# Minibinder variants against a Gins51 C-terminal domain-containing protein

The target was a Gins51 C-terminal domain-containing protein from the TACK group.

Target sequence: MENGFYEEAKKLIARMREEAERSSDVMAEILRREADICEELLSKIARIRALKRIIAGTLNEAPEDERRAIEGRKEEIKVEKRRRLAQVMFIKSAPSIVGEDLKVYGPFKAGDVALMPRANAEALEKKGIVEVVD

Starting binder sequence: SYEEELEEELREVEELVKPREKLKKMMEEYVAEKKKSGGPGSKSEVKIAKEYKEAIAKIWAKMLELIFFP

Modelled complex:
Amino acid sequence: MENGFYEEAKKLIARMREEAERSSDVMAEILRREADICEELLSKIARIRALKRIIAGTLNEAPEDERRAIEGRKEEIKVEKRRRLAQVMFIKSAPSIVGEDLKVYGPFKAGDVALMPRANAEALEKKGIVEVVD
Amino acid sequence: SYEEELEEELREVEELVKPREKLKKMMEEYVAEKKKSGGPGSKSEVKIAKEYKEAIAKIWAKMLELIFFP
Repeated sequence: MENGFYEEAKKLIARMREEAERSSDVMAEILRREADICEELLSKIARIRALKRIIAGTLNEAPEDERRAIEGRKEEIKVEKRRRLAQVMFIKSAPSIVGEDLKVYGPFKAGDVALMPRANAEALEKKGIVEVVD
Repeated sequence: SYEEELEEELREVEELVKPREKLKKMMEEYVAEKKKSGGPGSKSEVKIAKEYKEAIAKIWAKMLELIFFP
């Protein structure tokens, strides 16, 4: 069980930063950089372990740190899917719009074909303005 | 895929090895310099540095072990 390790490592990282505040300039620099790299490695290990558990189908058995390392990934996947481009054909004319990717699309006339973020395409399809023709 | 993400994270861990080795050397050189100079408080500072060096090495060894644990 690896729960205690993550807490032990976090405590060491905190102690290094506290010690740096009362150390000479050289010692302080070394301790701060060691703390930073340990923290980065700890985060990556939690993510690596979480990814291994997802692949194996055992994420529910993971320590909290490993499960939390993946939570941001779920949001990145959701955002990335929404930004995936869709090919549309315009049924009606449309003015310029700003897509979720912050790019300007349009203006368009009926019959135009365009690529735009899928979320924007789906919203326009719901309004009857385009047809998704992937 | 998740497998591609795993490979990328492993590559990023490998990129931390060289900076870590540089920091380890810096601490060793600092301790050696403090032993030579012998100024006030150097004995205590050397003890503290060695204790952190050992603690950091243990954590790193365990971290690397966890990378390969199934």

All structures and binding outcomes here came from a structure prediction model, and none was measured experimentally.

## Arg20Asp

Arg20Asp, in the binder's first helix, was predicted to bind more weakly than the starting design. Arginine had formed a salt bridge with target Glu34, whereas aspartate only rested against target Ile37. Losing that bridge and placing a negative charge near the glutamate probably accounted for the drop. The starting design remained the baseline.

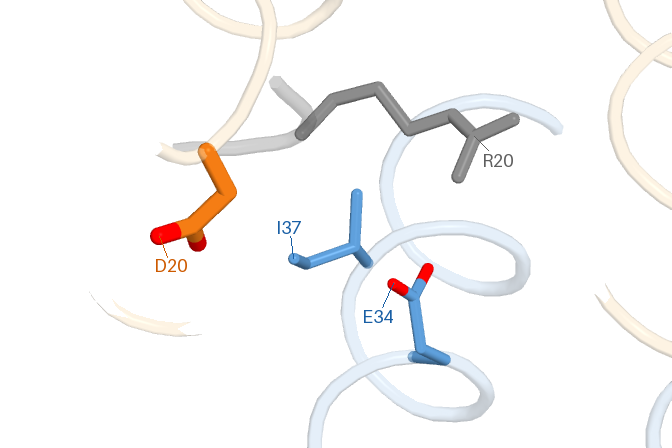
Binder Arg20Asp near target Glu34 and Ile37, with the old side chain in gray, the new one in orange and target residues in blue. These views use one predicted model apiece and draw its polar contacts as dashes; the description keeps to bonds found in a majority of the models.

## Glu12Asp

With Glu12Asp in the first helix, computed binding stayed about level. Aspartate, though a carbon shorter, still lay against target Lys44 and kept the salt bridge to it, so either acid appeared able to reach. The baseline was unchanged.

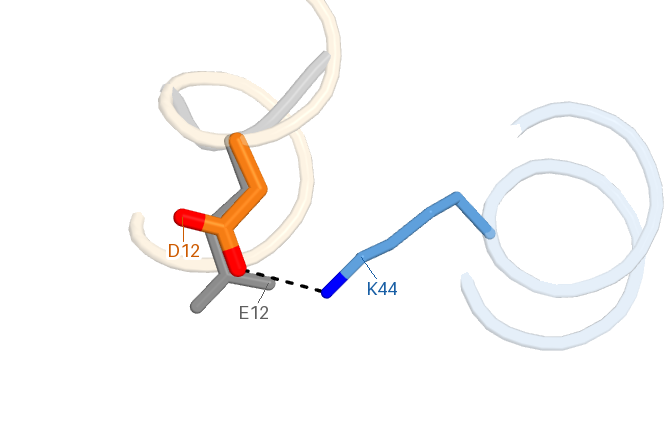
Binder Glu12Asp beside target Lys44.

## Pro19Lys + Tyr52Ile

Pro19Lys + Tyr52Ile was predicted to be harmless but brought no gain, and was not kept. Lysine in the first helix only grazed target Ile37, as proline had. In the second helix, isoleucine retained tyrosine's contacts with target Met16, Glu19 and Leu31, but lost Leu12 and Arg15, including a hydrogen bond to the Arg15 backbone. A new salt bridge from binder Glu51 to target Arg15 may have compensated.

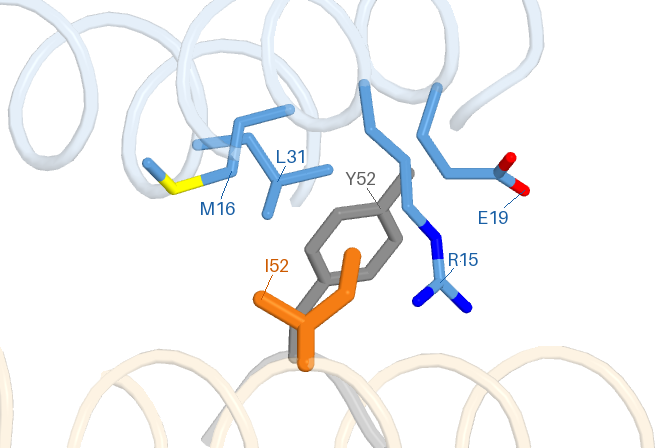
Binder Tyr52Ile with target Arg15, Met16, Glu19 and Leu31, the old binder overlaid on the new pose.

## Lys62Phe

Lys62Phe, in the second helix, left computed binding essentially where it was. Both side chains leaned on target Phe5, and offering that ring an aromatic partner brought no evident advantage. Lysine stayed in the baseline.

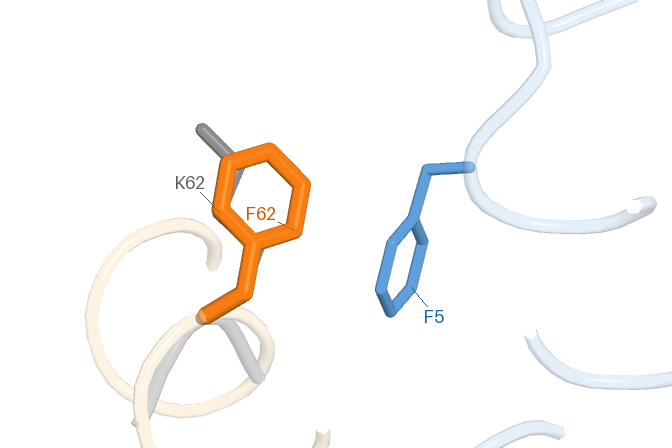
Binder Lys62Phe beside target Phe5, the old binder overlaid on the new pose.

## Ile59Met

The Ile59Met variant was predicted to bind more tightly. From the second helix, isoleucine had touched target Phe5, Glu8, Ala9 and Leu12. Methionine gave up Glu8, held the others and reached Cys38. Its longer, unbranched side chain plausibly fitted further into this largely nonpolar patch. This variant became the baseline.

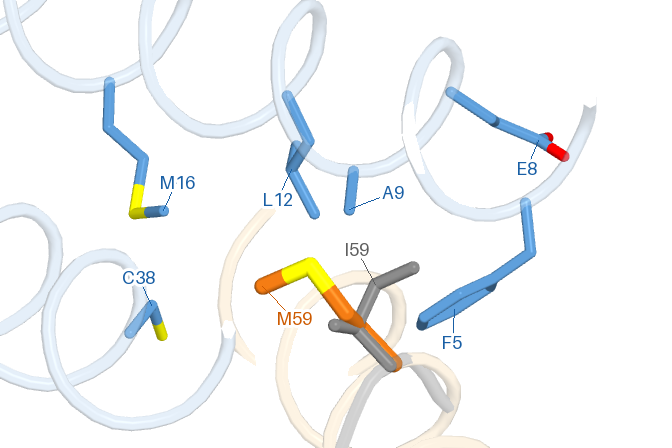
Binder Ile59Met among target Phe5, Glu8, Ala9, Leu12, Met16 and Cys38.

## Glu9Asn + Tyr52Leu

Computed binding went down with Glu9Asn + Tyr52Leu. Asparagine in the first helix still touched target Arg47 and Ile48 but, being neutral, lost glutamate's salt bridges to Lys44 and Arg47. Leucine at 52 gave up target Leu12, Met16 and the hydrogen bond to the Arg15 backbone. Either replacement could have been responsible, and neither was carried forward.

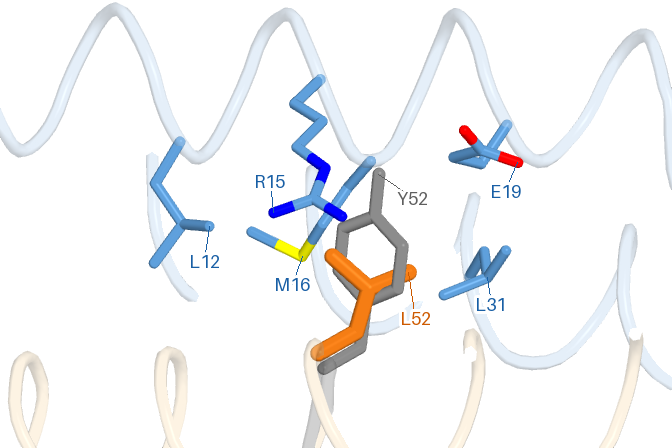
Binder Tyr52Leu with target Leu12, Arg15, Met16, Glu19 and Leu31.

## Phe68Ile

Phe68Ile, at the end of the second helix, made no appreciable difference to predicted binding. Both residues merely brushed target Lys52, which suggested a peripheral position. Salt bridges appeared from binder Glu8 and Glu12 to target Arg84, without any accompanying benefit. The baseline stood.

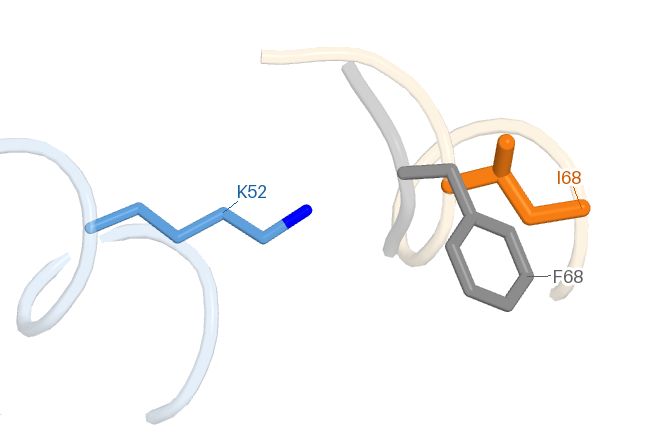
Binder Phe68Ile near target Lys52, the old binder overlaid on the new pose.

## Leu6Phe + Tyr52Ile

Leu6Phe + Tyr52Ile was predicted to be harmful and was set aside. Phenylalanine in the first helix met the same target residues as leucine, Ile48, Leu51 and Lys52, but nearby binder Leu10 lost touch with Ile48. Isoleucine at 52 again shed target Leu12 and Arg15. Since Tyr52Ile had been tolerated alongside Pro19Lys, crowding by the ring at position 6 was a reasonable suspect, though it was not tested alone.

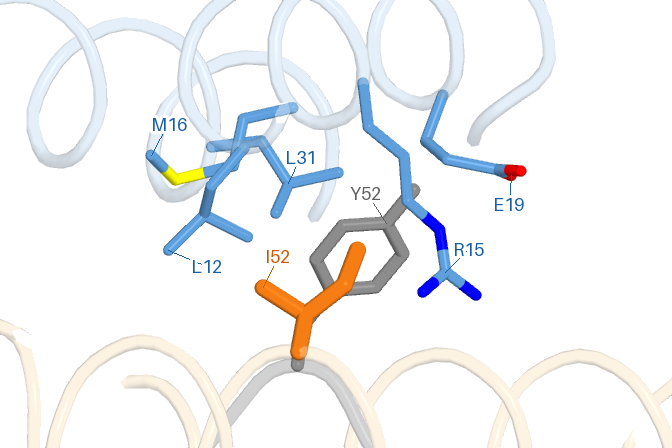
Binder Tyr52Ile with target Leu12, Arg15, Met16, Glu19 and Leu31.

## Glu9Gln + Glu45Tyr

The model predicted weaker binding for Glu9Gln + Glu45Tyr, so the baseline was retained. Glutamine preserved glutamate's size but not its salt bridges to target Lys44 and Arg47. In the second helix, Glu45 had hydrogen-bonded to target Ser24, while tyrosine found no stable partner. Binder Tyr30 also lost its bond to Ser24. Both variants that neutralized position 9 had now fared worse, hinting that its charge mattered, although each carried another replacement.

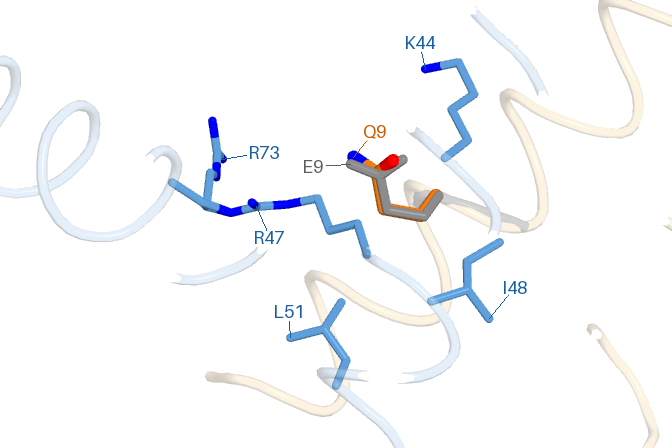
Binder Glu9Gln with target Lys44, Arg47, Ile48, Leu51 and Arg73.

## Ile56Met

Ile56Met, in the second helix, lowered computed binding and was dropped. Isoleucine had sat against target Met16 and Glu34, and methionine kept Met16 but exchanged Glu34 for Cys38. Reaching Cys38 was therefore no guarantee of a gain. With Met59 already there, the compact, branched isoleucine may have suited the remaining space better.

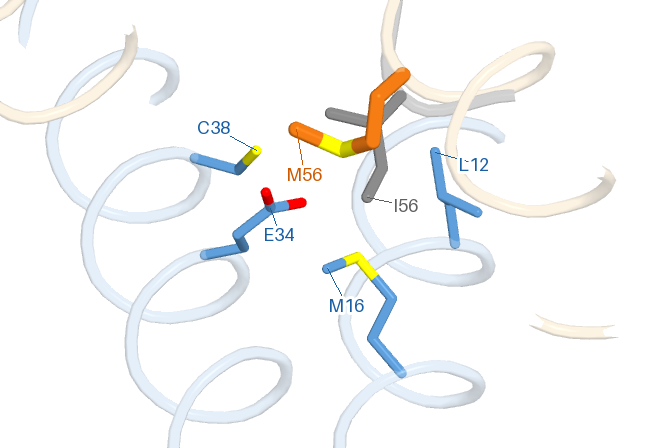
Binder Ile56Met among target Leu12, Met16, Glu34 and Cys38.

## Leu23Thr

Predicted binding was little changed by Leu23Thr in the first helix. Threonine maintained leucine's contacts with target Arg33 and Glu34, added Ile37, and hydrogen-bonded to Glu34, as its hydroxyl allowed. Losses elsewhere, including the bond from binder Tyr30 to target Ser24, may have offset these additions. The baseline kept leucine.

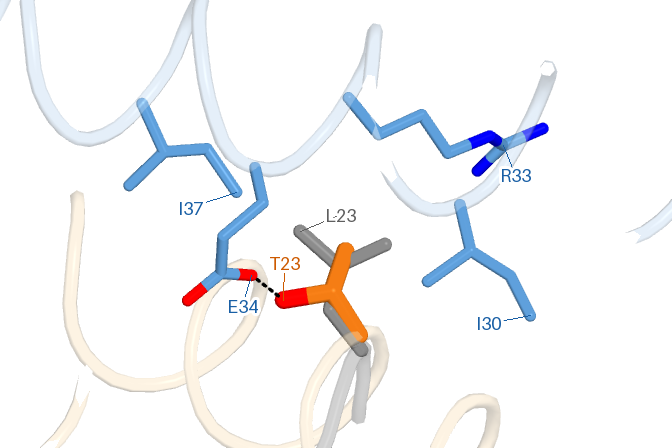
Binder Leu23Thr with target Ile30, Arg33, Glu34 and Ile37.

## Leu66Val + Ile67Ala

Computed binding went up with Leu66Val + Ile67Ala, near the end of the second helix. Both positions lost contact with target Ile45. Valine stayed against target Phe5 and Arg49 and picked up Met1, but lacked leucine's backbone hydrogen bond to Arg49. Alanine preserved the backbone bond to target Lys52.

Further along the interface, binder Lys62 gained a salt bridge to target Glu8, and binder Met63 reached target Cys38. Smaller side chains may have let the helix settle more favorably, but the effects of the two replacements could not be separated. Both joined Met59 in the new baseline.

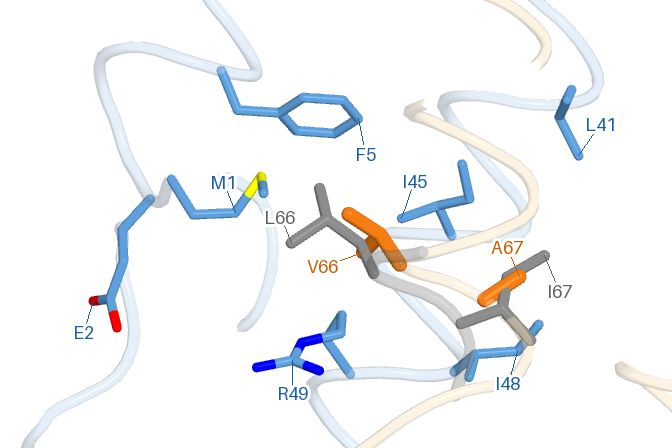
Binder Leu66Val + Ile67Ala with target Met1, Glu2, Phe5, Leu41, Ile45, Ile48 and Arg49.

## Leu6Ile + Tyr52Met

Leu6Ile + Tyr52Met was predicted to bind about as tightly as the baseline, and was not adopted. Isoleucine held target Leu51 and Lys52 but lost Ile48. Methionine covered target Arg15, Met16 and Leu31, without tyrosine's Glu19 contact or its hydrogen bond to the Arg15 backbone. That bond again seemed dispensable.

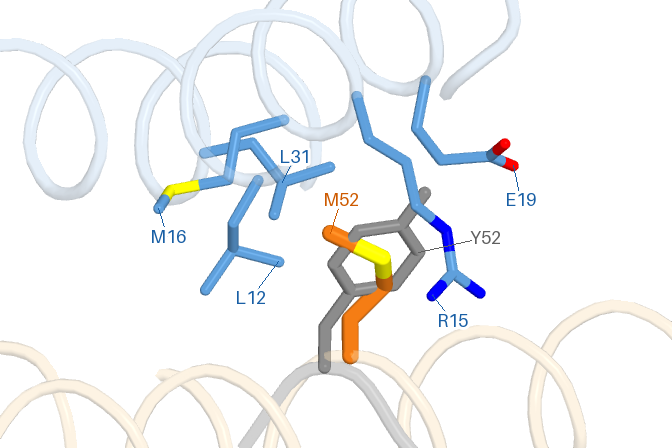
Binder Tyr52Met with target Leu12, Arg15, Met16, Glu19 and Leu31.

## Leu6Ile + Pro19Lys

For Leu6Ile + Pro19Lys, computed binding held steady. Isoleucine once more let go of target Ile48 while staying on Leu51 and Lys52, and position 19 remained at the fringe of target Ile37. A leucine-sized aliphatic residue appeared sufficient at position 6. The baseline did not change.

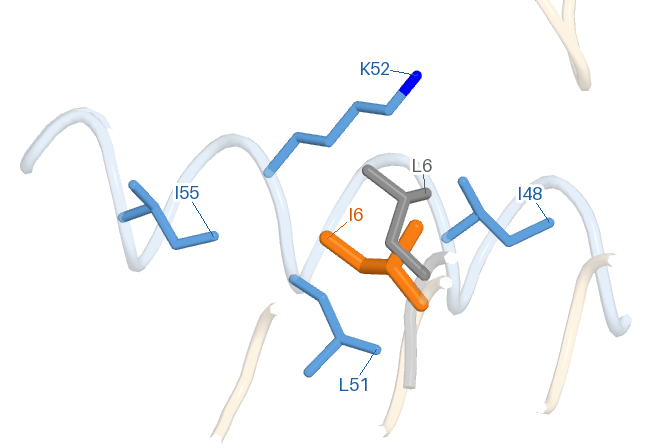
Binder Leu6Ile with target Ile48, Leu51, Lys52 and Ile55.

## Glu12Leu

Glu12Leu was predicted to be harmless, though no improvement, and glutamate was kept. Leucine lay against target Lys44, presumably along its hydrocarbon stem, but could not form the salt bridge. Together with Glu12Asp, this suggested that position 12 needed neither glutamate's exact length nor its charge.

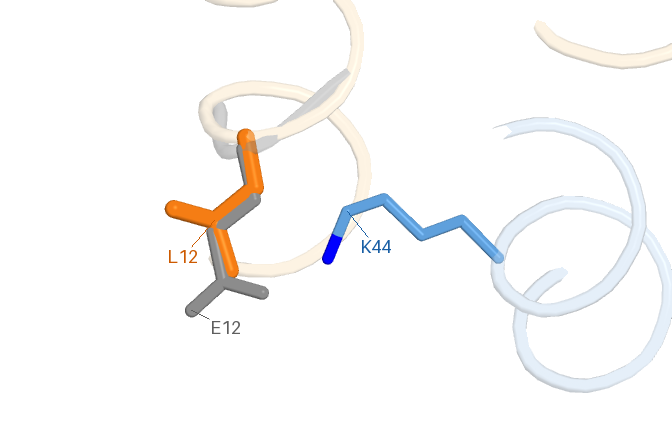
Binder Glu12Leu beside target Lys44.

## Ala55Glu

Ala55Glu, in the second helix, had a roughly neutral effect on computed binding. Alanine had scarcely reached target Leu12, whereas glutamate rested on it and formed a salt bridge with target Arg15. The cost of stripping water from the charges may have cancelled the benefit of pairing them. Alanine remained in the baseline.

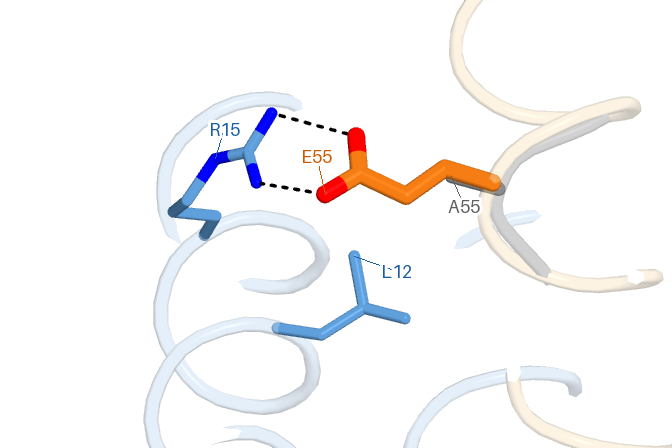
Binder Ala55Glu with target Leu12 and Arg15.

## Ala49Arg

The Ala49Arg variant was predicted to bind much more weakly and was discarded. Old and new side chains both touched target Met27 from the second helix, so the local contacts did not explain the size of the drop. Further away, binder Lys62 lost its salt bridge to target Glu8, and binder Met63 lost target Cys38. A long, charged residue in a space suited to alanine may have disturbed how the helix sat.

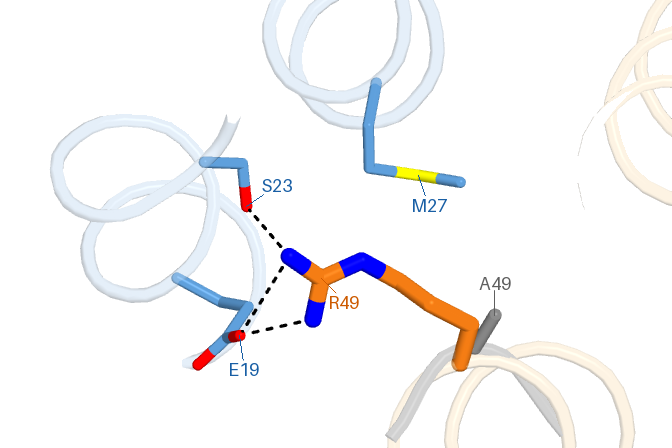
Binder Ala49Arg with target Glu19, Ser23 and Met27, the old binder overlaid on the new pose.

## Tyr30Phe + Leu64Val

Computed binding fell sharply with Tyr30Phe + Leu64Val, and the binder shifted on the target. In the first helix, Tyr30 had hydrogen-bonded to target Ser24 and lain against Val26 and Met27. Phenylalanine, lacking the hydroxyl, touched Glu29 instead. In the second helix, Leu64 had only skimmed target Leu41, while valine met Phe5 and Ile45.

The missing Ser24 bond was unlikely to be the whole cause, since Leu23Thr had lost it without a predicted penalty. Neither replacement was tested alone, and neither was kept.

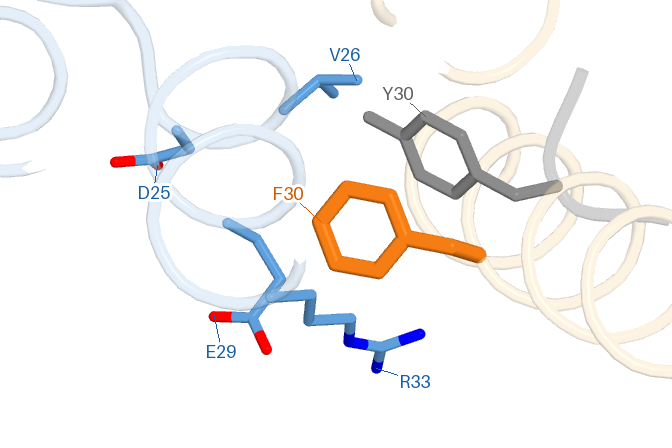
Binder Tyr30Phe with target Asp25, Val26, Glu29 and Arg33, the old binder overlaid on the new pose.

## Leu6Ile + Ala55Glu

Leu6Ile + Ala55Glu was predicted to bind neither more tightly nor more weakly to any clear degree. Isoleucine again lacked the contact with target Ile48, and glutamate again paired with target Arg15. This matched their behavior in earlier variants, and the baseline was left as it was.

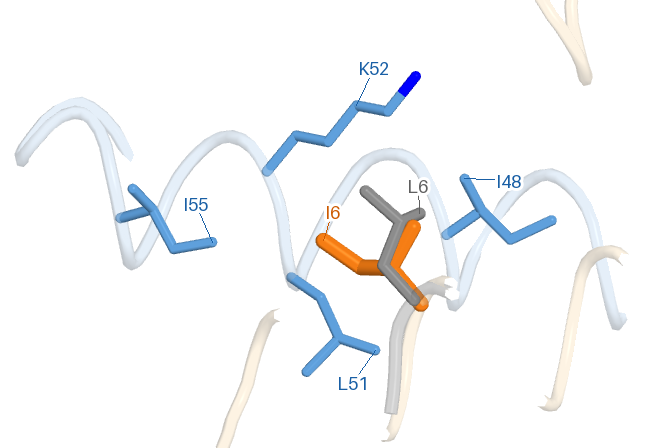
Binder Leu6Ile with target Ile48, Leu51, Lys52 and Ile55, the old binder overlaid on the new pose.

## Ile59Met + Leu66Val + Ile67Ala

The best design overall carried Ile59Met + Leu66Val + Ile67Ala. It was predicted to bind more tightly than the starting design, with a confidently modelled interface.

Final binder sequence: SYEEELEEELREVEELVKPREKLKKMMEEYVAEKKKSGGPGSKSEVKIAKEYKEAIAKMWAKMLEVAFFP

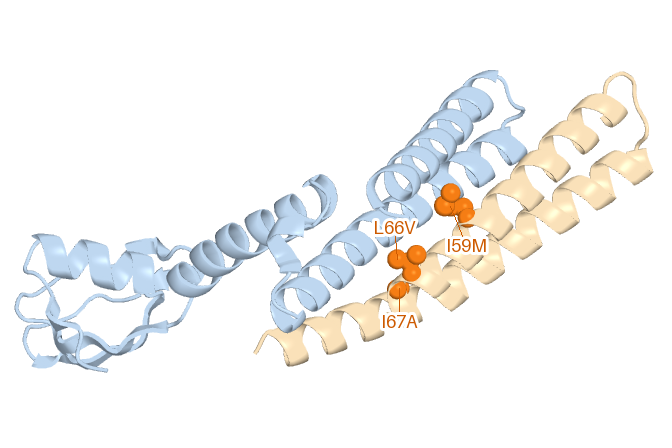
The final complex, with the target in pale blue, the binder in pale orange and the side chains of Ile59Met + Leu66Val + Ile67Ala as orange spheres.

## What the predictions favored on this target

The predictions favored two helices presenting mainly nonpolar side chains to the target's helical face. On the binder's first helix, Tyr2, Leu6, Leu10, Val13 and Leu16 covered the target strip from Ile37 to Ile55. On the second, Ile56, Met59, Trp60 and Met63 lay against a surface including target Leu12, Met16, Cys38 and Leu41. Of these binder positions, only 6, 56 and 59 were varied.

Size and shape appeared to matter. The model preferred flexible methionine at binder position 59, branched isoleucine at 56, little bulk at 49, and the smaller valine and alanine together at 66 and 67. Leucine or isoleucine served at 6.

Among the binder's charges, the predictions supported Arg20 opposite target Glu34 and, less certainly, Glu9 opposite target Arg47. The salt bridge at position 12 was dispensable, and adding one at 55 brought no gain. Positions 19, 23 and 68 tolerated the replacements tried, as did 52 in some combinations.

The clearest things to avoid were arginine at 49, the Tyr30Phe + Leu64Val pair, aspartate at 20 and methionine at 56. Neutral residues at 9 and phenylalanine at 6 also looked unfavorable, but were seen only alongside other replacements.